# Reshaping a minibinder against a Uma2 family endonuclease

The starting design is a 72-residue helical minibinder set against a Uma2 family endonuclease, or possibly one domain of it, from an unclassified Nocardiopsis.

Target sequence: MVLASPRKLVLELLGDALKAHAPSGLRTAREFSARLGGRQRPEPDLMLVRAEAFAKLEQAWFSPEAVELAVEVVSPESVTRDRERKPRLYARAGVPFFWRAEQEGDDAVVHEYERDPTSPSGDYRRPTVHREKFTTSVPLSLGFDLTDVLRR

Starting binder: SPEVLREFEEVAEEVERAAAATDDPEDRKTLLALAAAVRKYVKKHGPYLDDGQEESFRKILSKFRNLLEFFN

Modelled complex:
Amino acid sequence: MVLASPRKLVLELLGDALKAHAPSGLRTAREFSARLGGRQRPEPDLMLVRAEAFAKLEQAWFSPEAVELAVEVVSPESVTRDRERKPRLYARAGVPFFWRAEQEGDDAVVHEYERDPTSPSGDYRRPTVHREKFTTSVPLSLGFDLTDVLRR
Amino acid sequence: SPEVLREFEEVAEEVERAAAATDDPEDRKTLLALAAAVRKYVKKHGPYLDDGQEESFRKILSKFRNLLEFFN
């Protein structure tokens, strides 16, 4: 029996939550490319994308205007630079929402970013940090227990 | 290789079967668009497939399969 990694457990829980709660007109995509500009084509762990964008995949990526939410699940050994660089990358591409999920002991922590409409460079606001429970209403409504995610 | 291209057509057909099976007209529309996109990918890139690119095509195939799998 192969034990699931902590990152994989968090990814599956978030993916299931997105599938269950995605608003009409948005669809969940997993580990698919988004082209953010120039040669930058990150693969977010999860995305909410506009459903009509599925008609435009002949290049095998989503354009940035199709992406409503990008989600990255970061392992404890991830480099600090990725934690700072990734939110700026998505914000400046025009992605309205970004979540970074991390392991913290047996729990998950979610850093919730939203684009700041007053920022001249299009940066995200200071993230809302969720511990114990992740509750949000944009871009979708969900509640998600963050405790004991590694014991499930 | 002809095998990889056949596998892309199989994925497009799987997507179309999923479209036929759903009762939701928006899901059906989205799935039909995905099937068409898979075929367009092959039409655009398949003529340039060679031995050095087969693994890249298989990765793309896997990504399209994931879109279908996670759709439902």
């Amino acid at each position: 029996m192969v034990l699931a990694s902590p990152r994989k457990l968090v990814l599956e829980l978030l993916g299931d939550a997105l599938k269950a709660h995605a608003p009409s007109g948005l669809r969940t995509a997993r580990e698919f490319s988004a082209r953010l500009g120039g040669r930058q084509r990150p693969e977010p762990d999860l995305m909410l994308v506009r459903a009509e964008a599925f008609a435009k995949l002949e290049q095998a990526w989503f354009s940035p205007e199709a992406v409503e939410l990008a989600v990255e699940v970061v392992s404890p050994e991830s480099v600090t630079r990725d934690r700072e660089r990734k939110p700026r990358l998505y914000a400046r591409a025009g992605v309205p929402f970004f979540w970074r999920a991390e392991q913290e002991g047996d729990d998950a922590v979610v850093h919730e970013y939203e684009r700041d409409p007053t920022s001249p460079s299009g940066d995200y606001r200071r993230p809302t940090v969720h511990r114990e429970k992740f509750t949000t209403s944009v871009p979708l409504s969900l509640g998600f227990d963050l405790t004991d995610v590694l014991r499930r | 290789s002809p095998e990889v291209l056949r596998e892309f057509e199989e994925v497009a057909e799987e997507v179309e079967r999923a479209a036929a099976a759903t009762d939701d007209p928006e899901d059906r529309k989205t799935l039909l668009a995905l099937a068409a996109a898979v075929r367009k990918y092959v039409k655009k890139h398949g003529p340039y497939l060679d031995d050095g690119q087969e693994e890249s095509f298989r990765k793309i195939l896997s990504k399209f399969r994931n879109l279908l799998e996670f759709f439902n």

The binder's second helix runs from a salt bridge between its Asp27 and target Arg27, past target Phe54 and Ala55, to the loop spanning Leu57 to Ala60. Its third helix lays Lys63, Leu67, Phe70 and Phe71 along the target's strand residues between Arg27 and Ser33.

All structures and binding effects here are computed estimates, untested by experiment. Each mutant is built on, and compared with, the current lead, initially the starting design.

## 1. K40Y/F70L

The K40Y/F70L mutant is predicted to associate far less readily than the current lead. Binder Lys40 only grazes target Glu58, whereas binder Phe70 rests against target Gly15, Lys19, Thr28, Arg30 and Leu46. Leucine may fill that site poorly, but the mutant has no reliable pose, and the two effects cannot be separated.

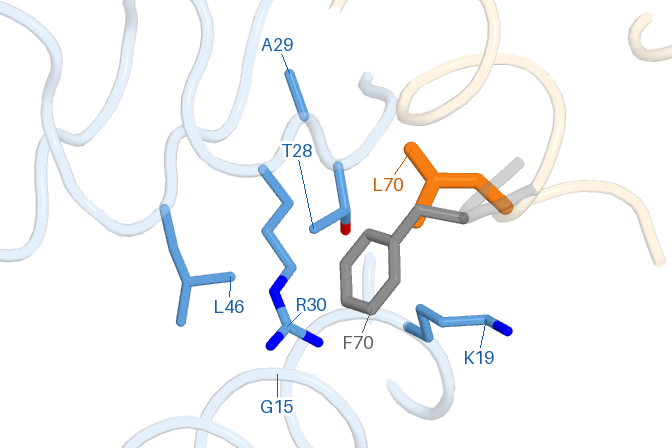
F70L overlaid on the earlier pose near target Lys19, Thr28 and Arg30, with the old side chain gray, the new one orange and target residues blue. These views use one predicted model apiece and draw its polar contacts as dashes; a bond that most other predictions lack is treated as absent in the text.

## 2. N66Q/F71I

Carrying N66Q/F71I, the binder is probably much weaker. Binder Asn66 brushes target Arg30, and binder Phe71 lies against target Arg27. An aromatic face can suit arginine's flat guanidinium group, an interaction isoleucine cannot offer. Without a dependable pose, this explanation is tentative.

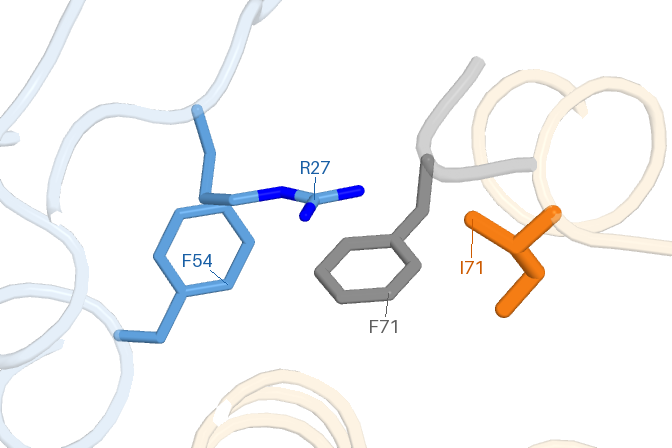
F71I overlaid on the earlier pose beside target Arg27 and Phe54.

## 3. F70K/F71M

F70K/F71M is predicted to be highly detrimental, and its placement is uncertain. Both aromatic rings at the end of the binder's third helix are lost. The new lysine also brings positive charge toward target Lys19 and Arg30, which may repel it.

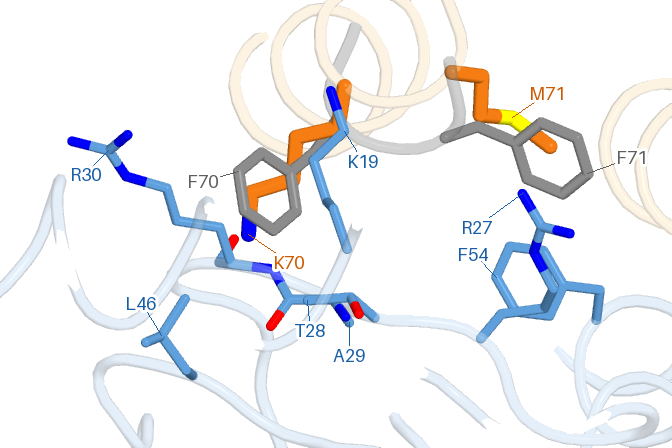
F70K/F71M overlaid on the earlier pose among target Lys19, Arg27 and Arg30.

## 4. T30V/H45N

With T30V/H45N, the computed outcome is an improvement. Valine resembles threonine in shape but has a methyl in place of the hydroxyl. Binder Val30 keeps the contact with target Phe54 and adds Ala51, plausibly suiting this nonpolar patch. Binder Asn45 loses the histidine's hydrogen bond to the target Glu58 backbone, while binder Asn72 gains contact with target Lys19. Neither replacement can be credited alone, and both carry forward in the new lead.

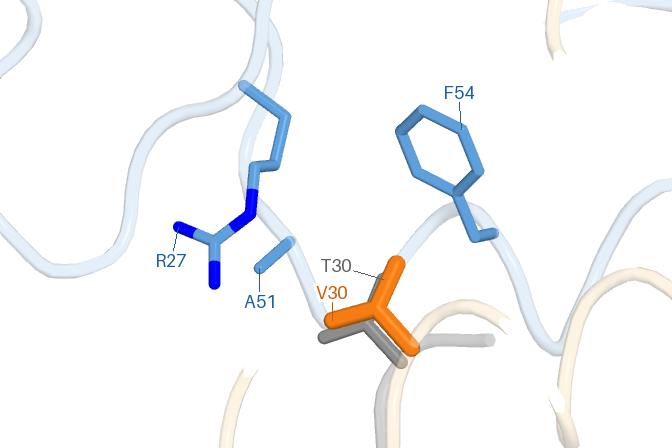
T30V beside target Arg27, Ala51 and Phe54.

## 5. L34Q/F70R

The L34Q/F70R mutant is expected to associate far less readily, and no convincing pose emerges. Glutamine puts a polar amide where binder Leu34 covers target Phe54. Arginine adds positive charge where binder Phe70 meets target Lys19 and Arg30. Either mismatch could contribute.

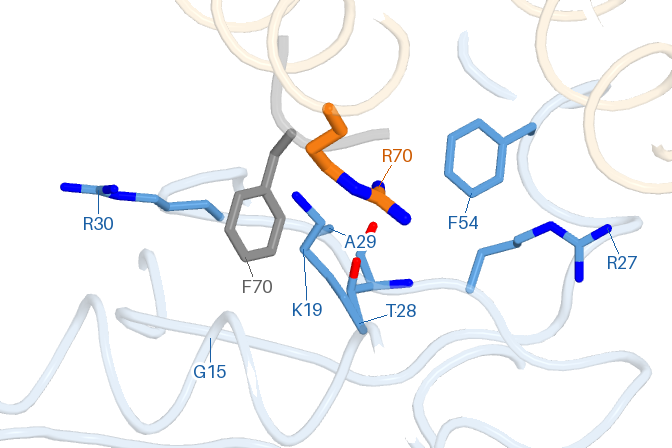
F70R overlaid on the earlier pose near target Lys19, Thr28 and Arg30.

## 6. L67R/F70Y

Carrying L67R/F70Y, the binder is probably much weaker and cannot be placed reliably. Binder Leu67 occupies a hydrophobic patch formed by target Ala29, Phe32, Phe54 and Phe62, where burying arginine should be costly. Tyrosine adds only a hydroxyl to the ring at binder position 70, but its own effect is unknown.

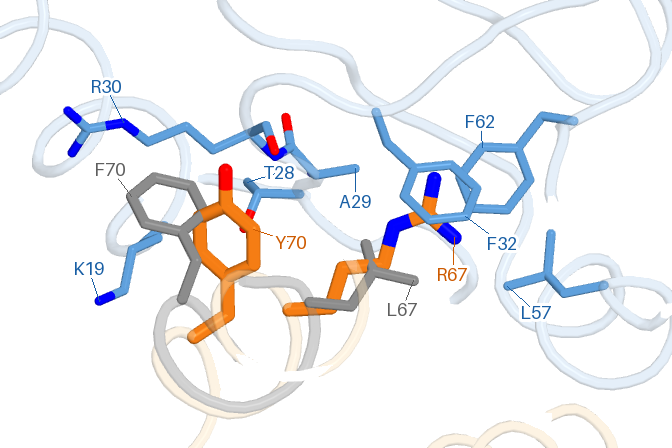
L67R/F70Y overlaid on the earlier pose near target Arg30, Phe32 and Phe62.

## 7. Y41N/N72Y

Y41N/N72Y is predicted to be detrimental. Binder Tyr41 spans target Glu58, Gln59 and Ala60, while the smaller asparagine reaches only Glu58, hydrogen bonding to its backbone. At the binder's C-terminus, Tyr72 loses the asparagine's hydrogen bond to the target Lys19 backbone and hardly meets that residue. The new bond apparently does not repay these losses.

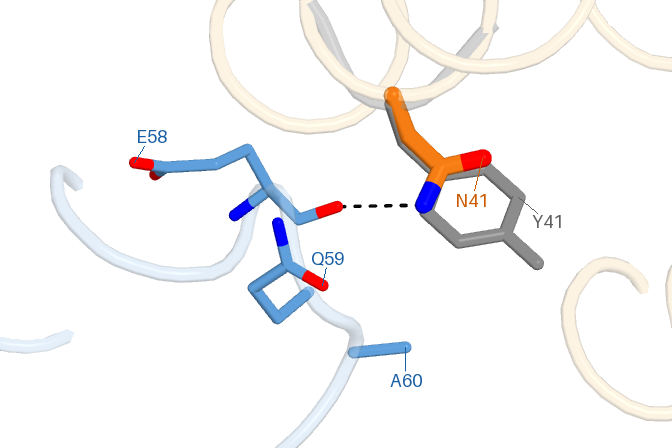
Y41N beside target Glu58, Gln59 and Ala60.

## 8. F70E

With F70E alone, the computed outcome is a steep decline. The binder ring that touches target Lys19 and Arg30 gives way to a carboxylate. Although the charges look complementary, no credible pose results, so charge matching is apparently insufficient in this sequence.

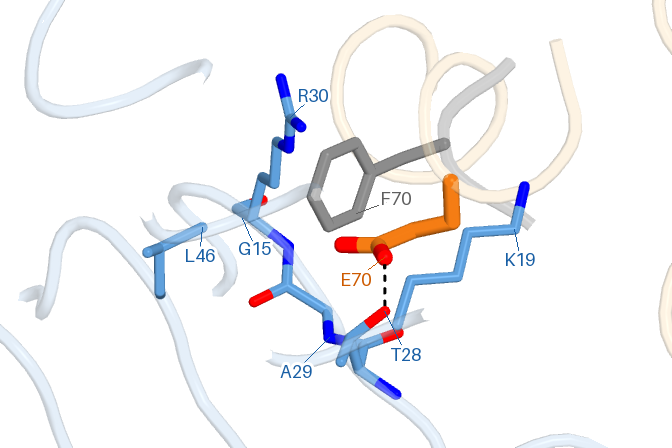
F70E near target Lys19, Thr28 and Arg30.

## 9. K40R/I60D

The K40R/I60D mutant is predicted to associate more readily. Where lysine only skims target Glu58, binder Arg40 lies against it and hydrogen bonds to the backbone of target Ala55 and Leu57. Guanidinium is well suited to bridging backbone carbonyls. Binder Asp60 keeps the isoleucine's contact with target Ala60.

Nearby, binder Lys44 gains a salt bridge to target Glu58, while binder Tyr41 loses target Glu58 and Ala60. Arginine is a plausible source of the gain, though it is not tested alone. Both replacements enter the current lead.

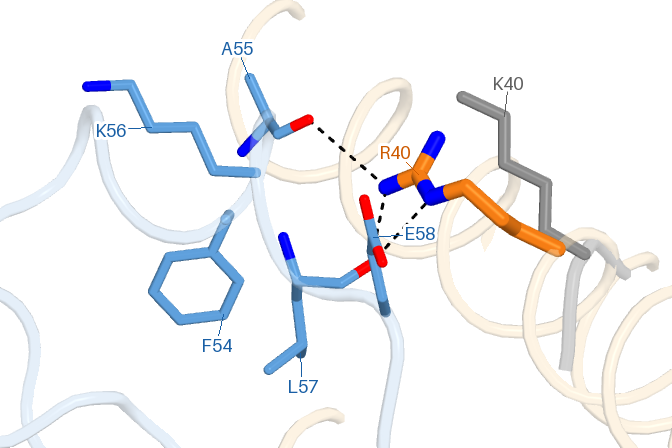
K40R beside target Ala55, Leu57 and Glu58.

## 10. A33V/R40V

Carrying A33V/R40V, the binder is probably much weaker, with no trustworthy pose. Valine cannot make the side-chain hydrogen bonds of binder Arg40. At binder position 33, its branching may also crowd target Phe54 and Ala55, which alanine touches.

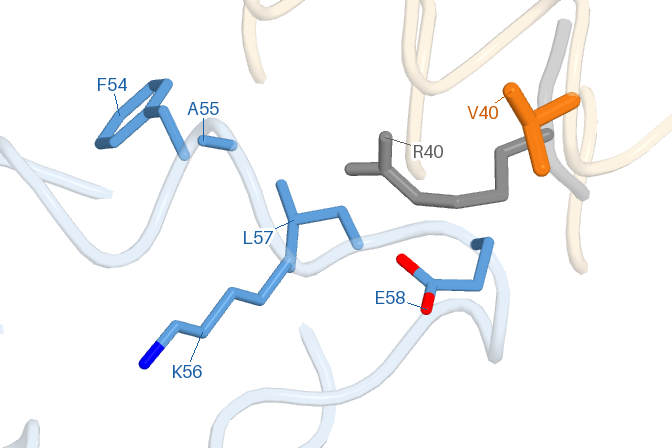
R40V near target Ala55, Leu57 and Glu58.

## 11. L67K

L67K is predicted to be highly detrimental and leaves the pose unresolved. This single replacement isolates binder Leu67, which sits among target Ala29, Phe32, Phe54 and Phe62. Together with the earlier arginine mutant, it suggests that this hydrophobic patch tolerates positive charge poorly.

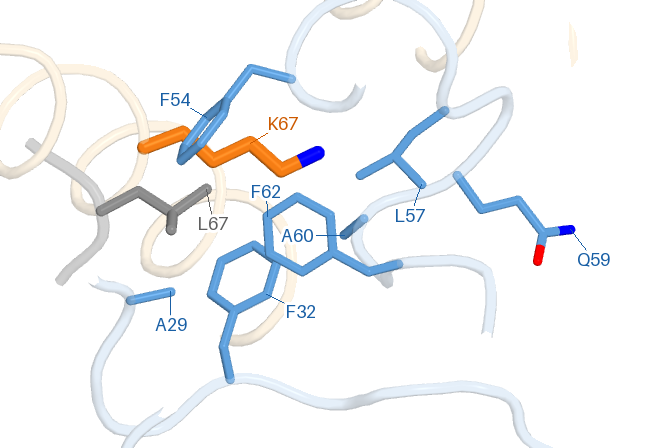
L67K among target Ala29, Phe32, Phe54 and Phe62.

## 12. D27L/D60A

With D27L/D60A, the computed outcome is a decline. Binder Leu27 still touches target Arg27 but cannot form the aspartate's salt bridge. Alanine at binder position 60 scarcely reaches target Ala60, which both isoleucine and aspartate contact. Binder Leu67 also loses target Phe54, and new contacts from binder Phe70 and Phe71 apparently fail to compensate.

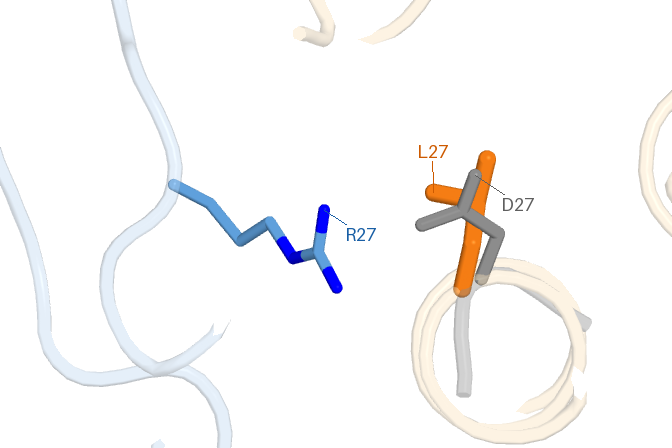
D27L beside target Arg27.

## 13. A37G/R40E

The A37G/R40E mutant is expected to associate less readily. Glycine removes the methyl that binder Ala37 sets against target Leu57 and may loosen the helix. Binder Glu40 loses the arginine's hydrogen bonds to the target backbone and places negative charge against target Glu58. Binder Tyr41 recovers its contacts with target Glu58 and Ala60, seemingly to insufficient effect.

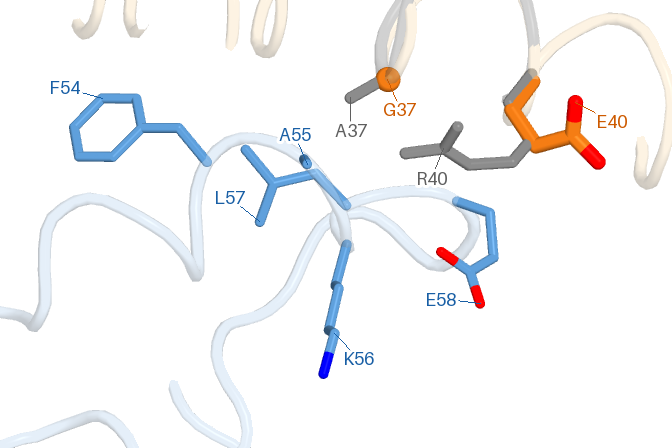
A37G/R40E near target Ala55, Leu57 and Glu58.

## 14. A37L/F70A

Carrying A37L/F70A, the binder is probably much weaker, and its position is uncertain. Leucine may be too bulky where binder Ala37 meets target Leu57. Alanine at binder position 70 gives up the ring's broad contact around target Lys19, Thr28 and Arg30 and offers no polar group in return.

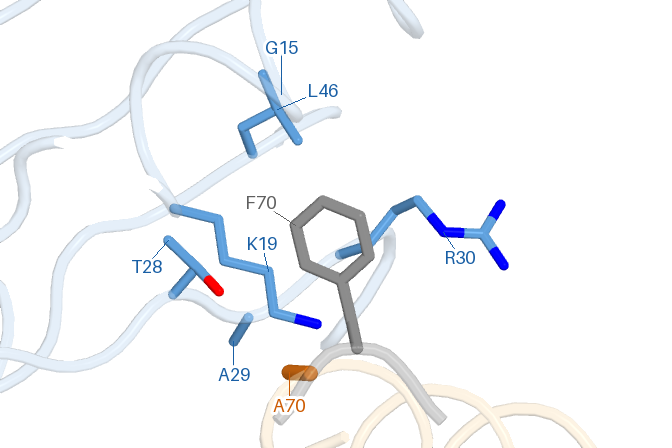
F70A near target Lys19, Thr28 and Arg30.

## 15. V30A/K63Y

V30A/K63Y is predicted to be highly detrimental. Binder Ala30 keeps target Arg27 but loses Phe54, as does binder Leu67. Binder Tyr63 trades the lysine's hydrogen bond to target Ser33 for one to Glu43 and touches more of the target. Salt bridges also appear from binder Lys59 to target Glu43 and from binder Asp60 to target Arg41. Uncovering target Phe54 may matter, but the contacts do not readily explain so large a drop.

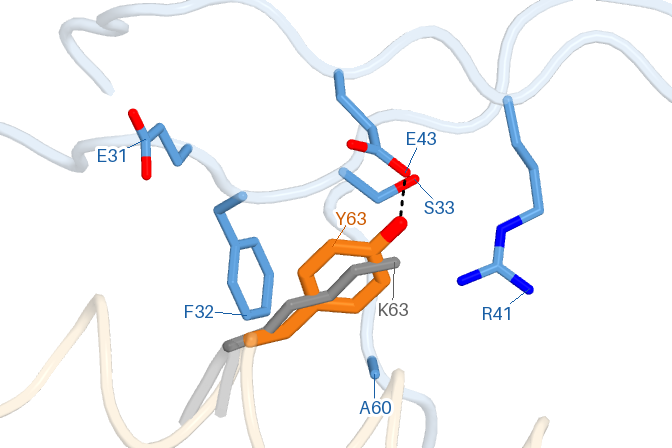
K63Y near target Phe32, Ser33 and Glu43.

## 16. F70E

With F70E, now made in the presence of K40R/I60D, the computed outcome is an improvement. Binder Glu70 gives up the ring's contacts with target Gly15 and Leu46 but forms a salt bridge with Arg30, a hydrogen bond to Thr28 and a backbone hydrogen bond with Lys19. Binder Glu26 and Asn72 gain backbone hydrogen bonds with target Arg27 and Lys19, respectively.

The same replacement fares very poorly in mutant 8, which differs only in lacking K40R/I60D. That pair may steady the binder enough for the glutamate to meet its partners. F70E is kept.

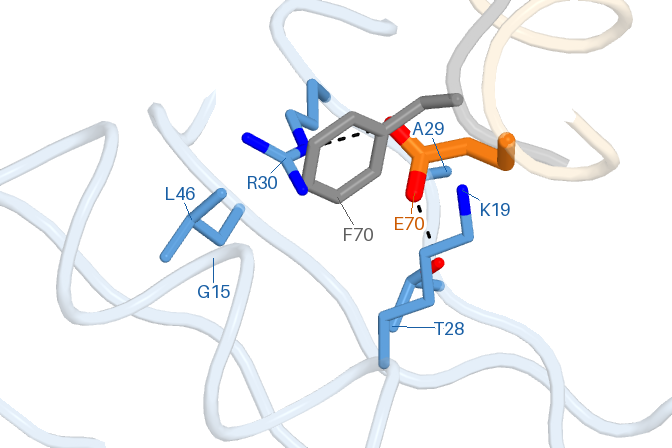
F70E near target Lys19, Thr28 and Arg30.

## The final design

The best design combines T30V/K40R/H45N/I60D/F70E. It is predicted to bind far better than the starting design, and its interface is modeled with confidence.

Final binder: SPEVLREFEEVAEEVERAAAATDDPEDRKVLLALAAAVRRYVKKNGPYLDDGQEESFRKDLSKFRNLLEEFN

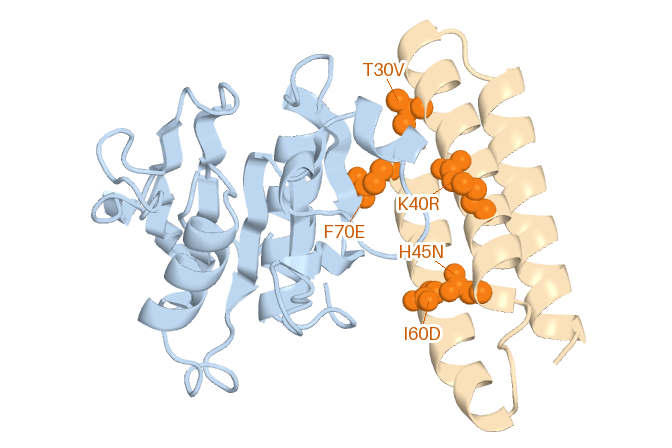
The final complex, with the target pale blue, the binder pale orange and side chains that differ from the start as orange spheres.

## What this target wants

The predictions favor a hydrophobic center around target Phe32, Phe54 and Leu57. Binder Leu67 has the clearest support, with Val30 and Leu34 adding nonpolar cover and small alanines at positions 33 and 37 allowing close approach.

Around this center, they favor matched polar groups. Binder Arg40 bonds to the backbone of target Ala55 and Leu57, binder Lys44 pairs with target Glu58, binder Asp27 with target Arg27, and binder Lys63 bonds to target Ser33. At binder position 70, glutamate facing target Arg30 is preferred to phenylalanine only with K40R/I60D present.

The main thing to avoid is positive charge at binder position 67. Paired replacements also argue, less directly, against positive charge at 70, losing the rings at 41 or 71, adding bulk at 33 or 37, and giving up Arg40 or the cover over target Phe54.